Interface substitutions in a minibinder against a Bacillus group-specific protein

The starting design was a 92-residue minibinder modelled against the group-specific protein from Bacillus. It sat on a mostly helical patch of the target, which it met with helix 2, helix 4 and a loop.

Target sequence: MQNNNVNDLINAIHDALKANGRTEFHELLRLVNVGRTARDRYTEGELQKALHMMENAGFVDEKREYSINQNK

Starting design: SEELRRLLEALQLAIKNKDSKKVDEVVDDILFIMDDINKKLSKEPFADKDLKSYISISSKIIPLFEANPKFKFAARFVEHVKRALEEKLASN

In silico complex, binder last:
């Protein structure tokens, strides 16, 4: 897995949620991987870690789907 | 706190050298260590000296992250952890 940067993933999550609204986990995984090769894909584990960091900081809310916290 | 200070110094050097790949790597390392600190704050006691050191170093990291829009959310994460550190210090 080459150069998968957690900050880049956080930005991709933010952009995907801003564009699509409430998004289920596996759909979010698909969206952040659009245009990435199989070798360069973000994994489920990487996505889970990034989402937990964002959730802990109040940037996203989890309700069976993830969304941007409009107050952040 | 020595590990976070070393990362701050590595970040400063990478920025000075305009080594954007190294900046990205150090930013990631900082985010992972800050996440680890954040998780431990609710589970373990921390000495005032250590809390003060983490707060001081975080205060220096935040403007370095804010200088580059790429790191806007990273800066907010470090701000969040810094606030949690400040609350822990106040409650000690």

On binder helix 2, Asp24 and Asp28 hydrogen-bonded to target Asn5, while Leu31, Phe32 and Asp35 together covered target Val6, Asn7, Lys49 and Met53. Binder loop residues Lys70 and Phe71 met target Asn7. From helix 4, Phe73, Arg76, Phe77 and His80 spanned target Ile10, His14, Met53, Asn56, Ala57 and Phe59. All structures and outcomes were computed, not measured, with each effect inferred by comparing predicted interfaces. Each round altered the parent sequence, meaning the best binder design up to that point, and substitutions were carried forward only if they improved on it.

In round 1, serine in place of Phe77 underperformed the parent sequence in silico. The phenyl ring on helix 4 had rested against target Met53 and Ala57, and with serine the binder could not be placed reliably. A small polar side chain probably left this nonpolar patch uncovered.

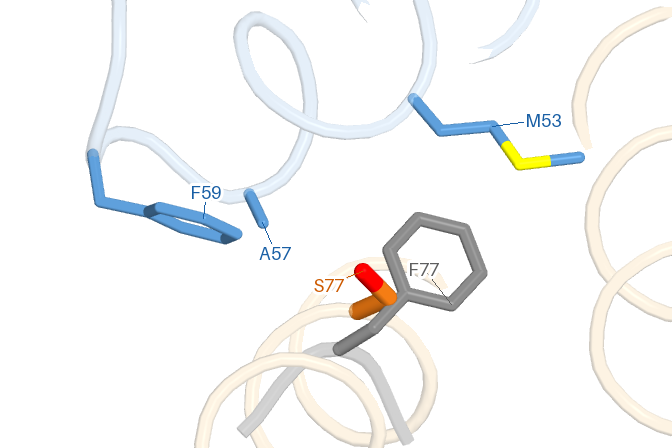
Serine (orange) in place of binder Phe77 (gray), with target Met53, Ala57 and Phe59 in blue. Each close-up shows one of several predicted models, with close polar atoms joined by dashes; some don't hold up in repeat predictions, and the text doesn't count them.

Aspartate in place of Asn38 made no appreciable difference in round 2. Either side chain on helix 2 only grazed target Asn56, so the added charge apparently had little to act on.

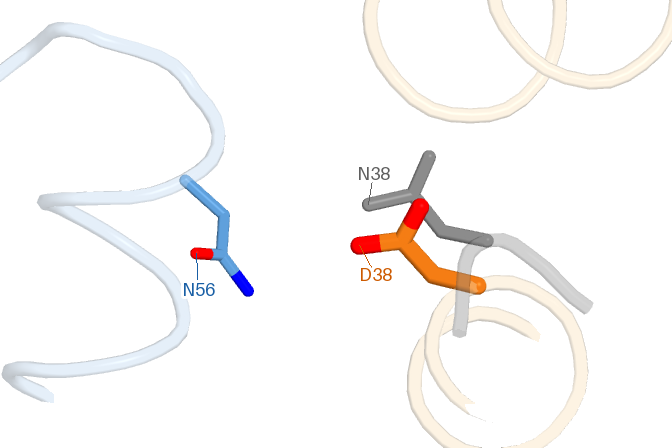
Aspartate in place of binder Asn38, beside target Asn56.

Round 3 put tyrosine in place of Phe77 and came out level with the parent sequence. The ring still lay against target Met53, though no longer against Ala57. Unlike serine, tyrosine preserved the bulk of the side chain, and its hydroxyl seemed to add nothing.

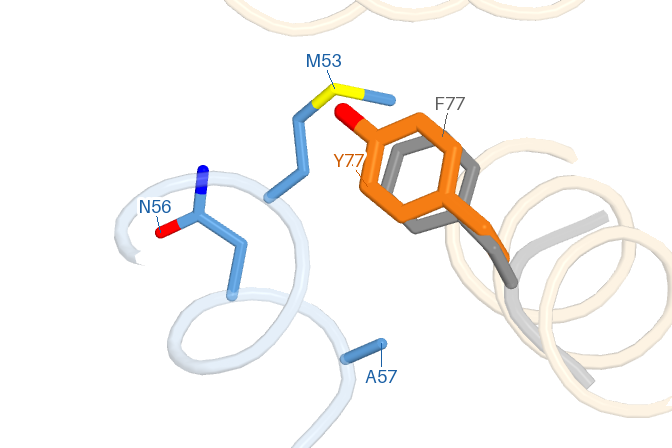
Tyrosine in place of binder Phe77, with target Met53, Asn56 and Ala57.

With histidine in place of Asp28, the round 4 variant outperformed the parent sequence in silico and replaced it. Aspartate on helix 2 had hydrogen-bonded to target Asn5 and to the backbone of Val6 and Asn7. Histidine retained the Val6 bond and the packing against Asn5 and Val6, but gave up the other bonds. The contacts alone did not explain the gain, although a largely neutral ring may be less costly to bury than a carboxylate.

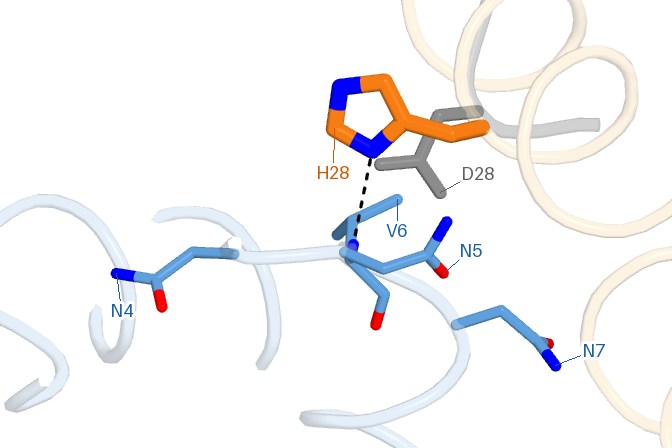
Histidine in place of binder Asp28, with target Asn4, Asn5, Val6 and Asn7.

Leucine in place of Glu25 left performance essentially unchanged in round 5. The glutamate on helix 2 had only brushed target Asn5, and leucine found no lasting partner, consistent with a position at the rim of the interface.

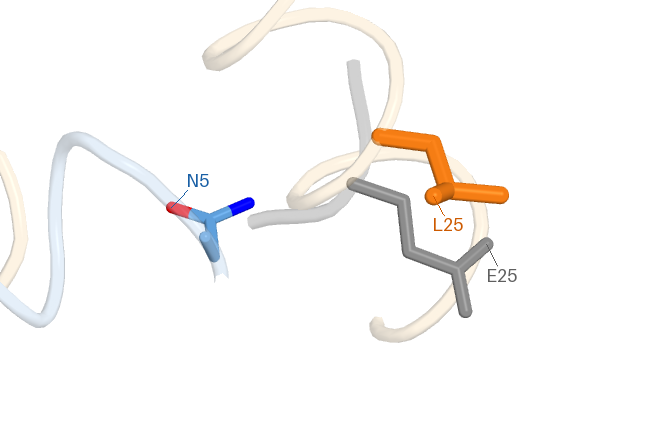
Leucine in place of binder Glu25, near target Asn5.

Round 6 tested tyrosine in place of His28, which underperformed in silico by a wide margin. Histidine had fitted against target Asn5 and Val6 and bonded to the Val6 backbone, whereas the variant had no dependable predicted placement. The larger phenol may not fit a site that accommodated both aspartate and histidine.

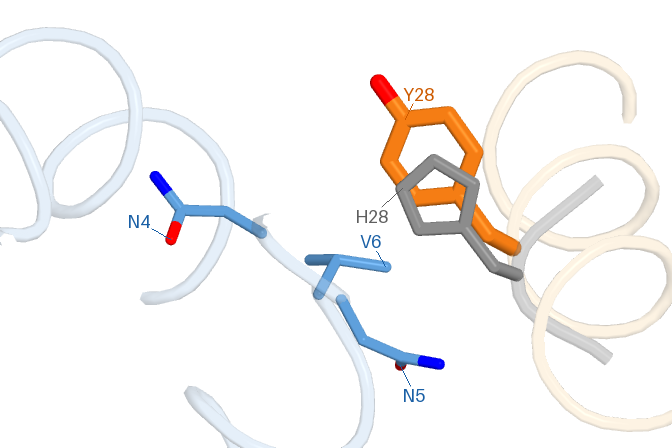
Tyrosine in place of binder His28, with target Asn4, Asn5 and Val6.

In round 7, methionine in place of Phe77 outperformed the parent sequence in silico and was carried forward. Phenylalanine by then packed only against target Met53, while methionine reached Ile10, Met53, Ala57 and Phe59. Its flexible, nonpolar chain probably followed this surface better than a rigid ring. Nearby, binder Phe32 gained contact with target Met53, binder Phe73 lost target Ile10, and binder His80 exchanged packing on target Asn56 for a hydrogen bond to the Ala57 backbone.

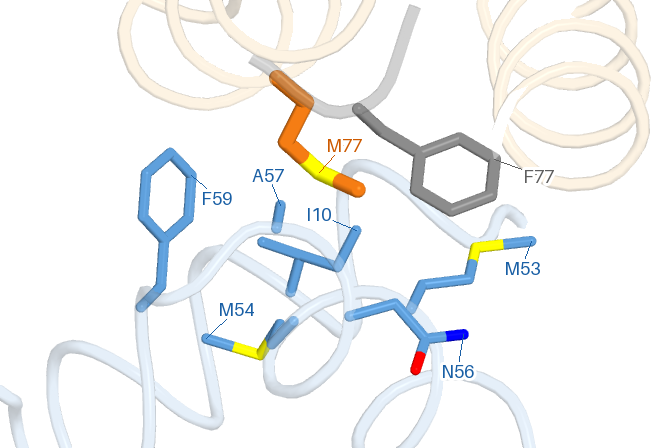
Methionine in place of binder Phe77, among target Ile10, Met53, Ala57 and Phe59.

The round 8 variant, with tryptophan in place of Phe71, underperformed in silico. The loop phenylalanine had lain against target Asn7, which the indole scarcely reached, and a salt bridge between binder Lys70 and target Asp8 disappeared. The larger ring may have disturbed the seating of the loop.

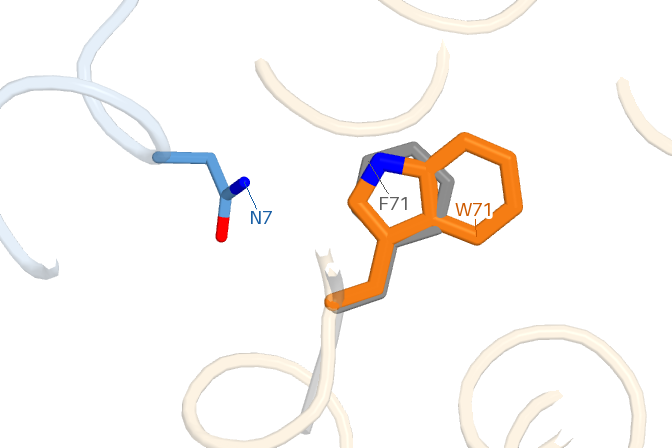
Tryptophan in place of binder Phe71, beside target Asn7.

Round 9 combined valine in place of Phe32 with tryptophan in place of Arg76, and the pair underperformed in silico. On helix 2, phenylalanine had covered target Val6, Lys49 and Met53, whereas valine only skimmed Met53. On helix 4, tryptophan kept arginine's contact with target Phe59 but not its hydrogen bond to the backbone of target Lys72. Salt bridges from binder Asp35 to target Lys49 and from binder Lys70 to target Asp8 were also lost. Reduced packing at position 32 was a plausible cause, but neither substitution was tested alone.

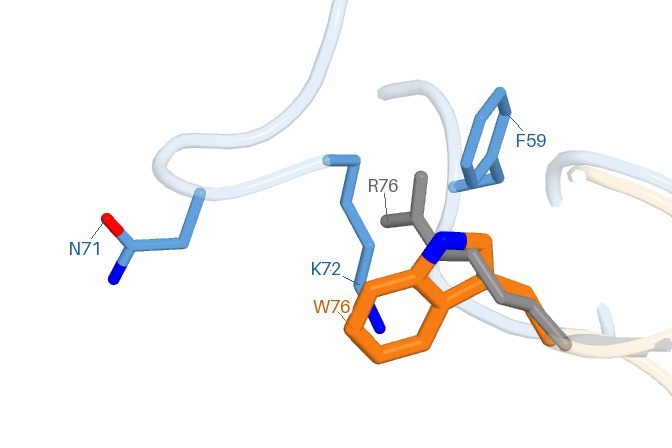
Tryptophan in place of binder Arg76, with target Phe59, Asn71 and Lys72.

Phenylalanine in place of Leu31 underperformed the parent sequence in silico in round 10. The ring on helix 2 kept leucine's contacts with target Val6 and Asn7 and added Ile10. However, binder Met77 lost its own contact with target Ile10, and binder Lys70 lost its salt bridge, which suggested that the extra bulk displaced useful neighbours.

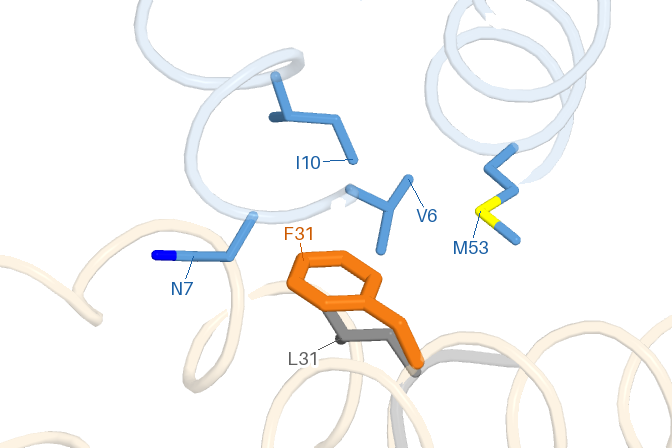
Phenylalanine in place of binder Leu31, with target Val6, Asn7, Ile10 and Met53.

In round 11, valine in place of Lys39 and leucine in place of Arg76 together outperformed the parent sequence in silico, and both were retained. The lysine on helix 2 had held a positive charge near target Lys49; valine removed that charge and lightly touched target Asn56. Leucine stayed against target Phe59 without arginine's bond to the target backbone. Relief of repulsion and a nonpolar partner for Phe59 could each have helped, and their shares were not separated. The gain came despite loss of the salt bridge from binder Lys70 to target Asp8.

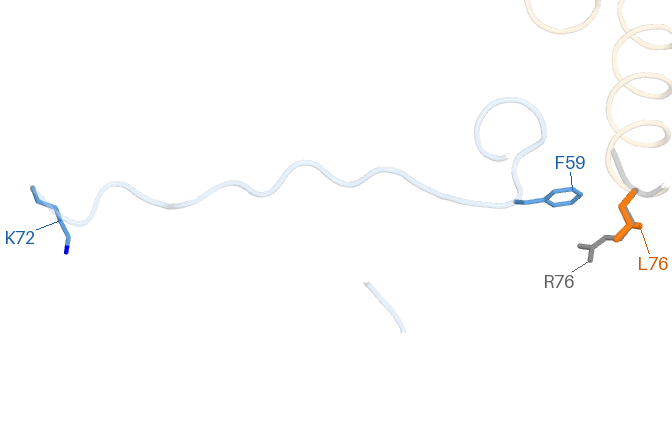
Leucine in place of binder Arg76, with target Phe59 and Lys72.

Glycine in place of Asp24 roughly matched the parent sequence in round 12. This helix 2 position bonded to target Asn5 through the binder backbone, so the bond survived removal of the side chain. The salt bridge between binder Lys70 and target Asp8 returned without evident benefit, suggesting that it mattered little.

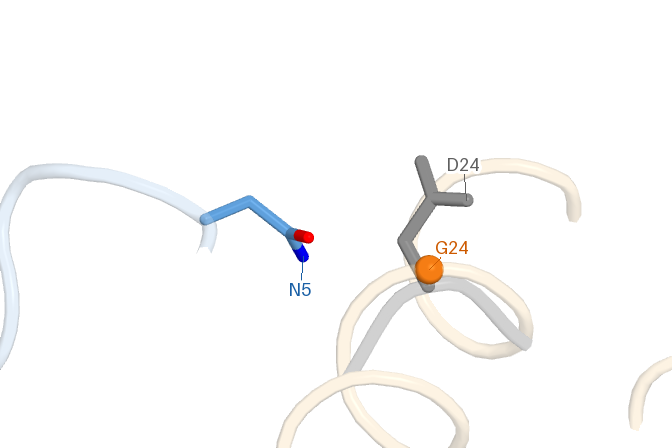
Glycine in place of binder Asp24, beside target Asn5.

Round 13 paired asparagine in place of Ala74 with methionine in place of His80, and the variant severely underperformed in silico. Asparagine pressed against target Asn7, which alanine had only grazed. Methionine lay against target Ala57 and Phe59 but lacked histidine's hydrogen bonds to the backbone of Asn56 and Ala57. Their helix 4 neighbours gained packing, while binder Asp24 and His28 lost contacts with target Asn5 and binder Lys70 lost its bond to target Asn7. The binder appeared to have shifted, though this round could not assign the effect to either substitution.

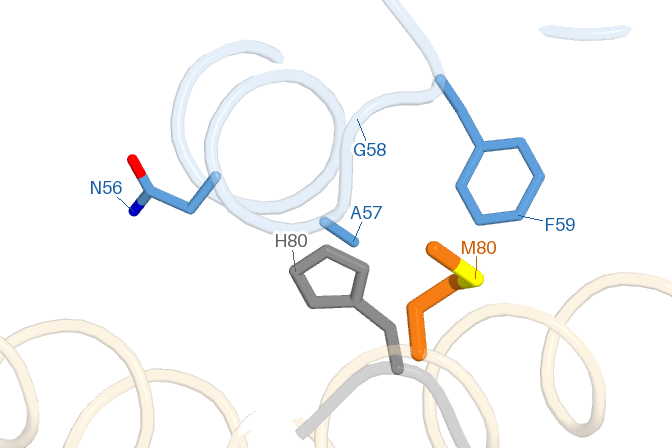
Methionine in place of binder His80, with target Asn56, Ala57, Gly58 and Phe59.

Methionine in place of Phe73 outperformed the parent sequence in silico in round 14 and became part of it. Where the ring on helix 4 had touched only target His14, methionine reached Ile10, His14 and Phe59, and binder Met77 additionally met target Met54. As at position 77, a flexible nonpolar chain seemed to suit this uneven surface.

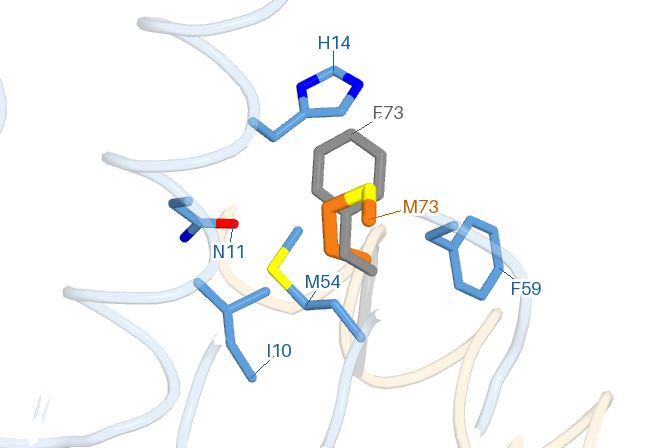
Methionine in place of binder Phe73, among target Ile10, His14, Met54 and Phe59.

In round 15, valine in place of His80 performed about as well as the parent sequence. It gave up the hydrogen bonds to the backbone of target Asn56 and Ala57, but kept the packing on Ala57 and added Phe59. Nonpolar contact may have compensated, so the loss of those bonds alone was unlikely to explain round 13.

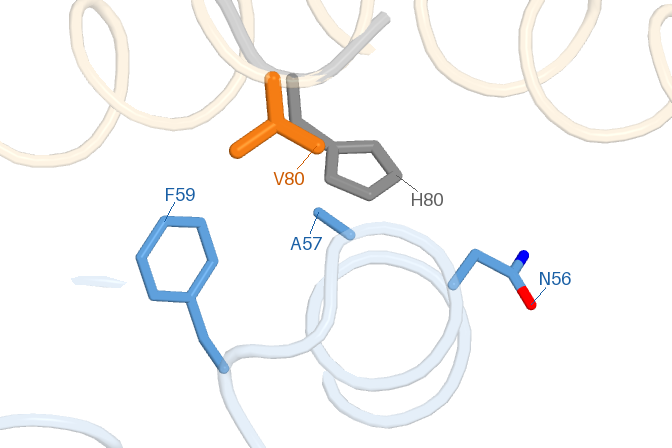
Valine in place of binder His80, with target Asn56, Ala57 and Phe59.

Round 16 introduced phenylalanine in place of Leu31 along with isoleucine in place of Phe71, and the result greatly underperformed in silico. Both original residues had rested on target Asn7, with leucine also on Val6, and no trustworthy arrangement of the new complex emerged. The substitution at position 31 had been unfavorable alone in an earlier parent sequence, and removing the loop ring may have compounded the harm.

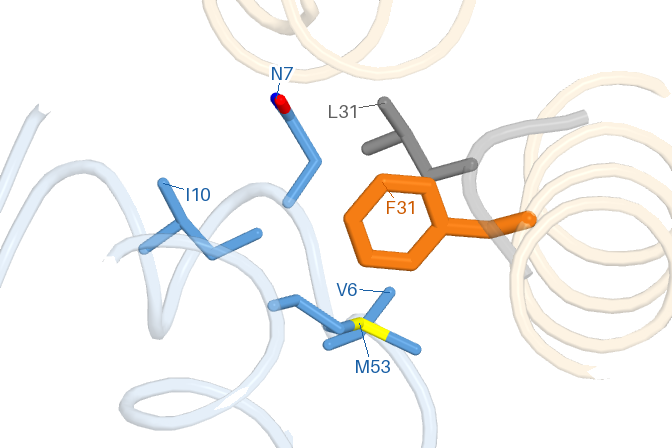
Phenylalanine in place of binder Leu31, near target Val6, Asn7, Ile10 and Met53.

With isoleucine in place of Ala74, the round 17 variant underperformed heavily in silico. Alanine on helix 4 had made only glancing contact with target Asn7, while isoleucine packed against Asn7 and Ile10. On helix 2, however, Asp24 and His28 lost contacts with target Asn5, and binder Val27 lost target Asn7. The resemblance to round 13 suggested that a larger side chain here, polar or not, wedged helix 2 away from the target.

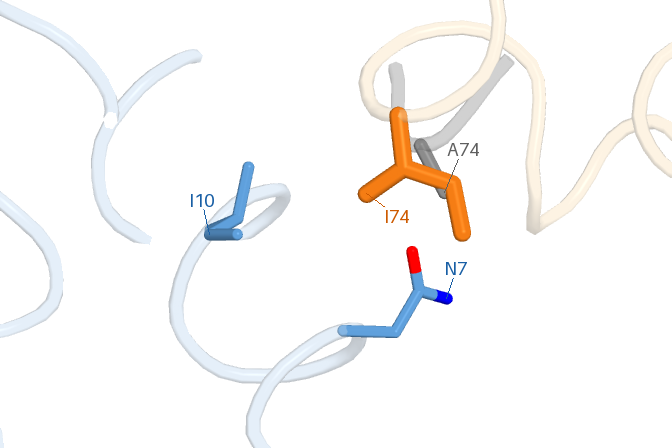
Isoleucine in place of binder Ala74, with target Asn7 and Ile10.

Lysine in place of Arg5 had a neutral outcome in round 18. The substitution conserved the charge on helix 1, and neither residue made persistent contact with the target.

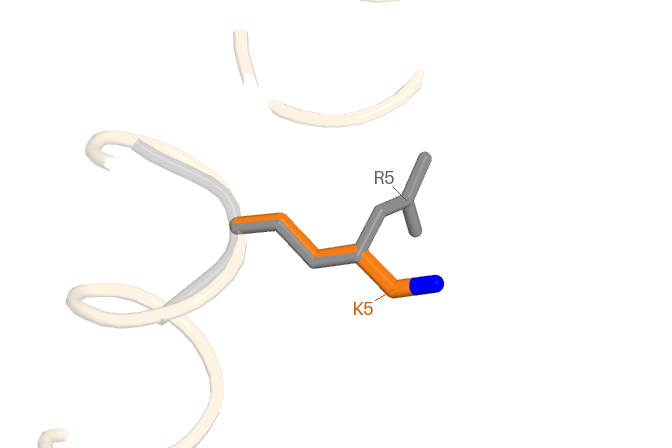
Lysine in place of binder Arg5, with no target residue close enough to be drawn.

Round 19 put glutamine in place of Glu3 and was on a par with the parent sequence. This helix 1 position did not engage the target with or without its negative charge.

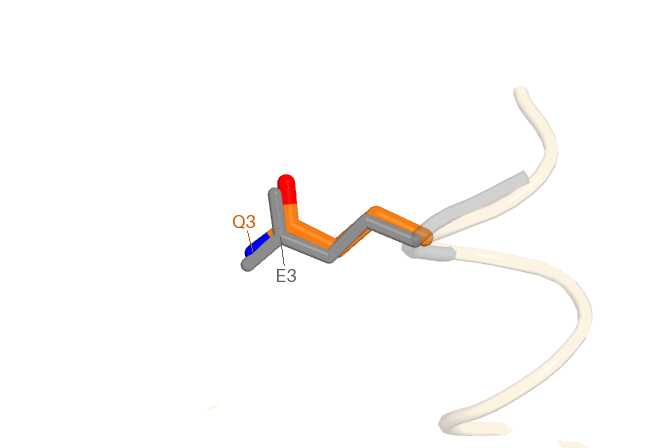
Glutamine in place of binder Glu3, with no target residue near enough to show.

The best design overall came from round 14 and carried His28, Val39, Met73, Leu76 and Met77. It far outperformed the starting design in silico, and its interface was predicted with confidence.

Final design: SEELRRLLEALQLAIKNKDSKKVDEVVHDILFIMDDINVKLSKEPFADKDLKSYISISSKIIPLFEANPKFKMAALMVEHVKRALEEKLASN

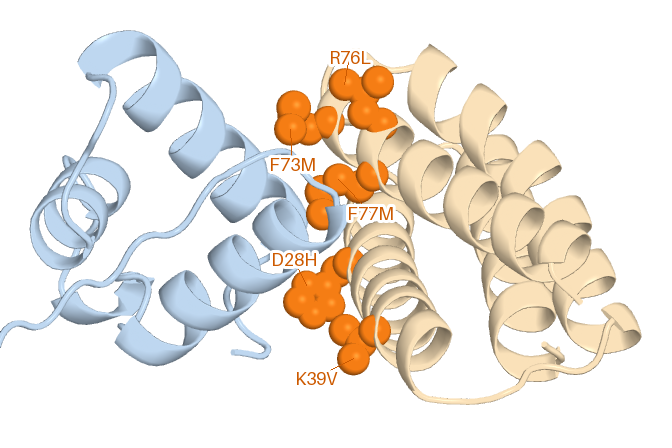
The whole final complex, with the target in pale blue, the binder in pale orange and side chains that differ from the start as orange spheres.

Taken together, the predictions favored flexible nonpolar side chains on binder helix 4. Methionines at positions 73 and 77 jointly covered target Ile10, His14, Met53, Met54, Ala57 and Phe59, and each was preferred to phenylalanine, while serine at 77 was unfavorable. Position 80 accepted either histidine, which bonded to the target backbone, or valine, which relied on packing. Leucine at 76, against target Phe59, and uncharged valine at 39, where lysine had faced target Lys49, were favored as a pair.

Around target Asn5, Val6 and Asn7, the predictions favored closely matched sizes: histidine at binder position 28, leucine at 31, phenylalanine at 71 and alanine at 74. They argued against added bulk at all of these positions, even where the larger residue gained contacts of its own. Phenylalanine at 32 also appeared worth keeping, although that evidence came from a paired substitution. The changes tried at binder positions 3, 5, 24, 25 and 38 had little effect on predicted binding.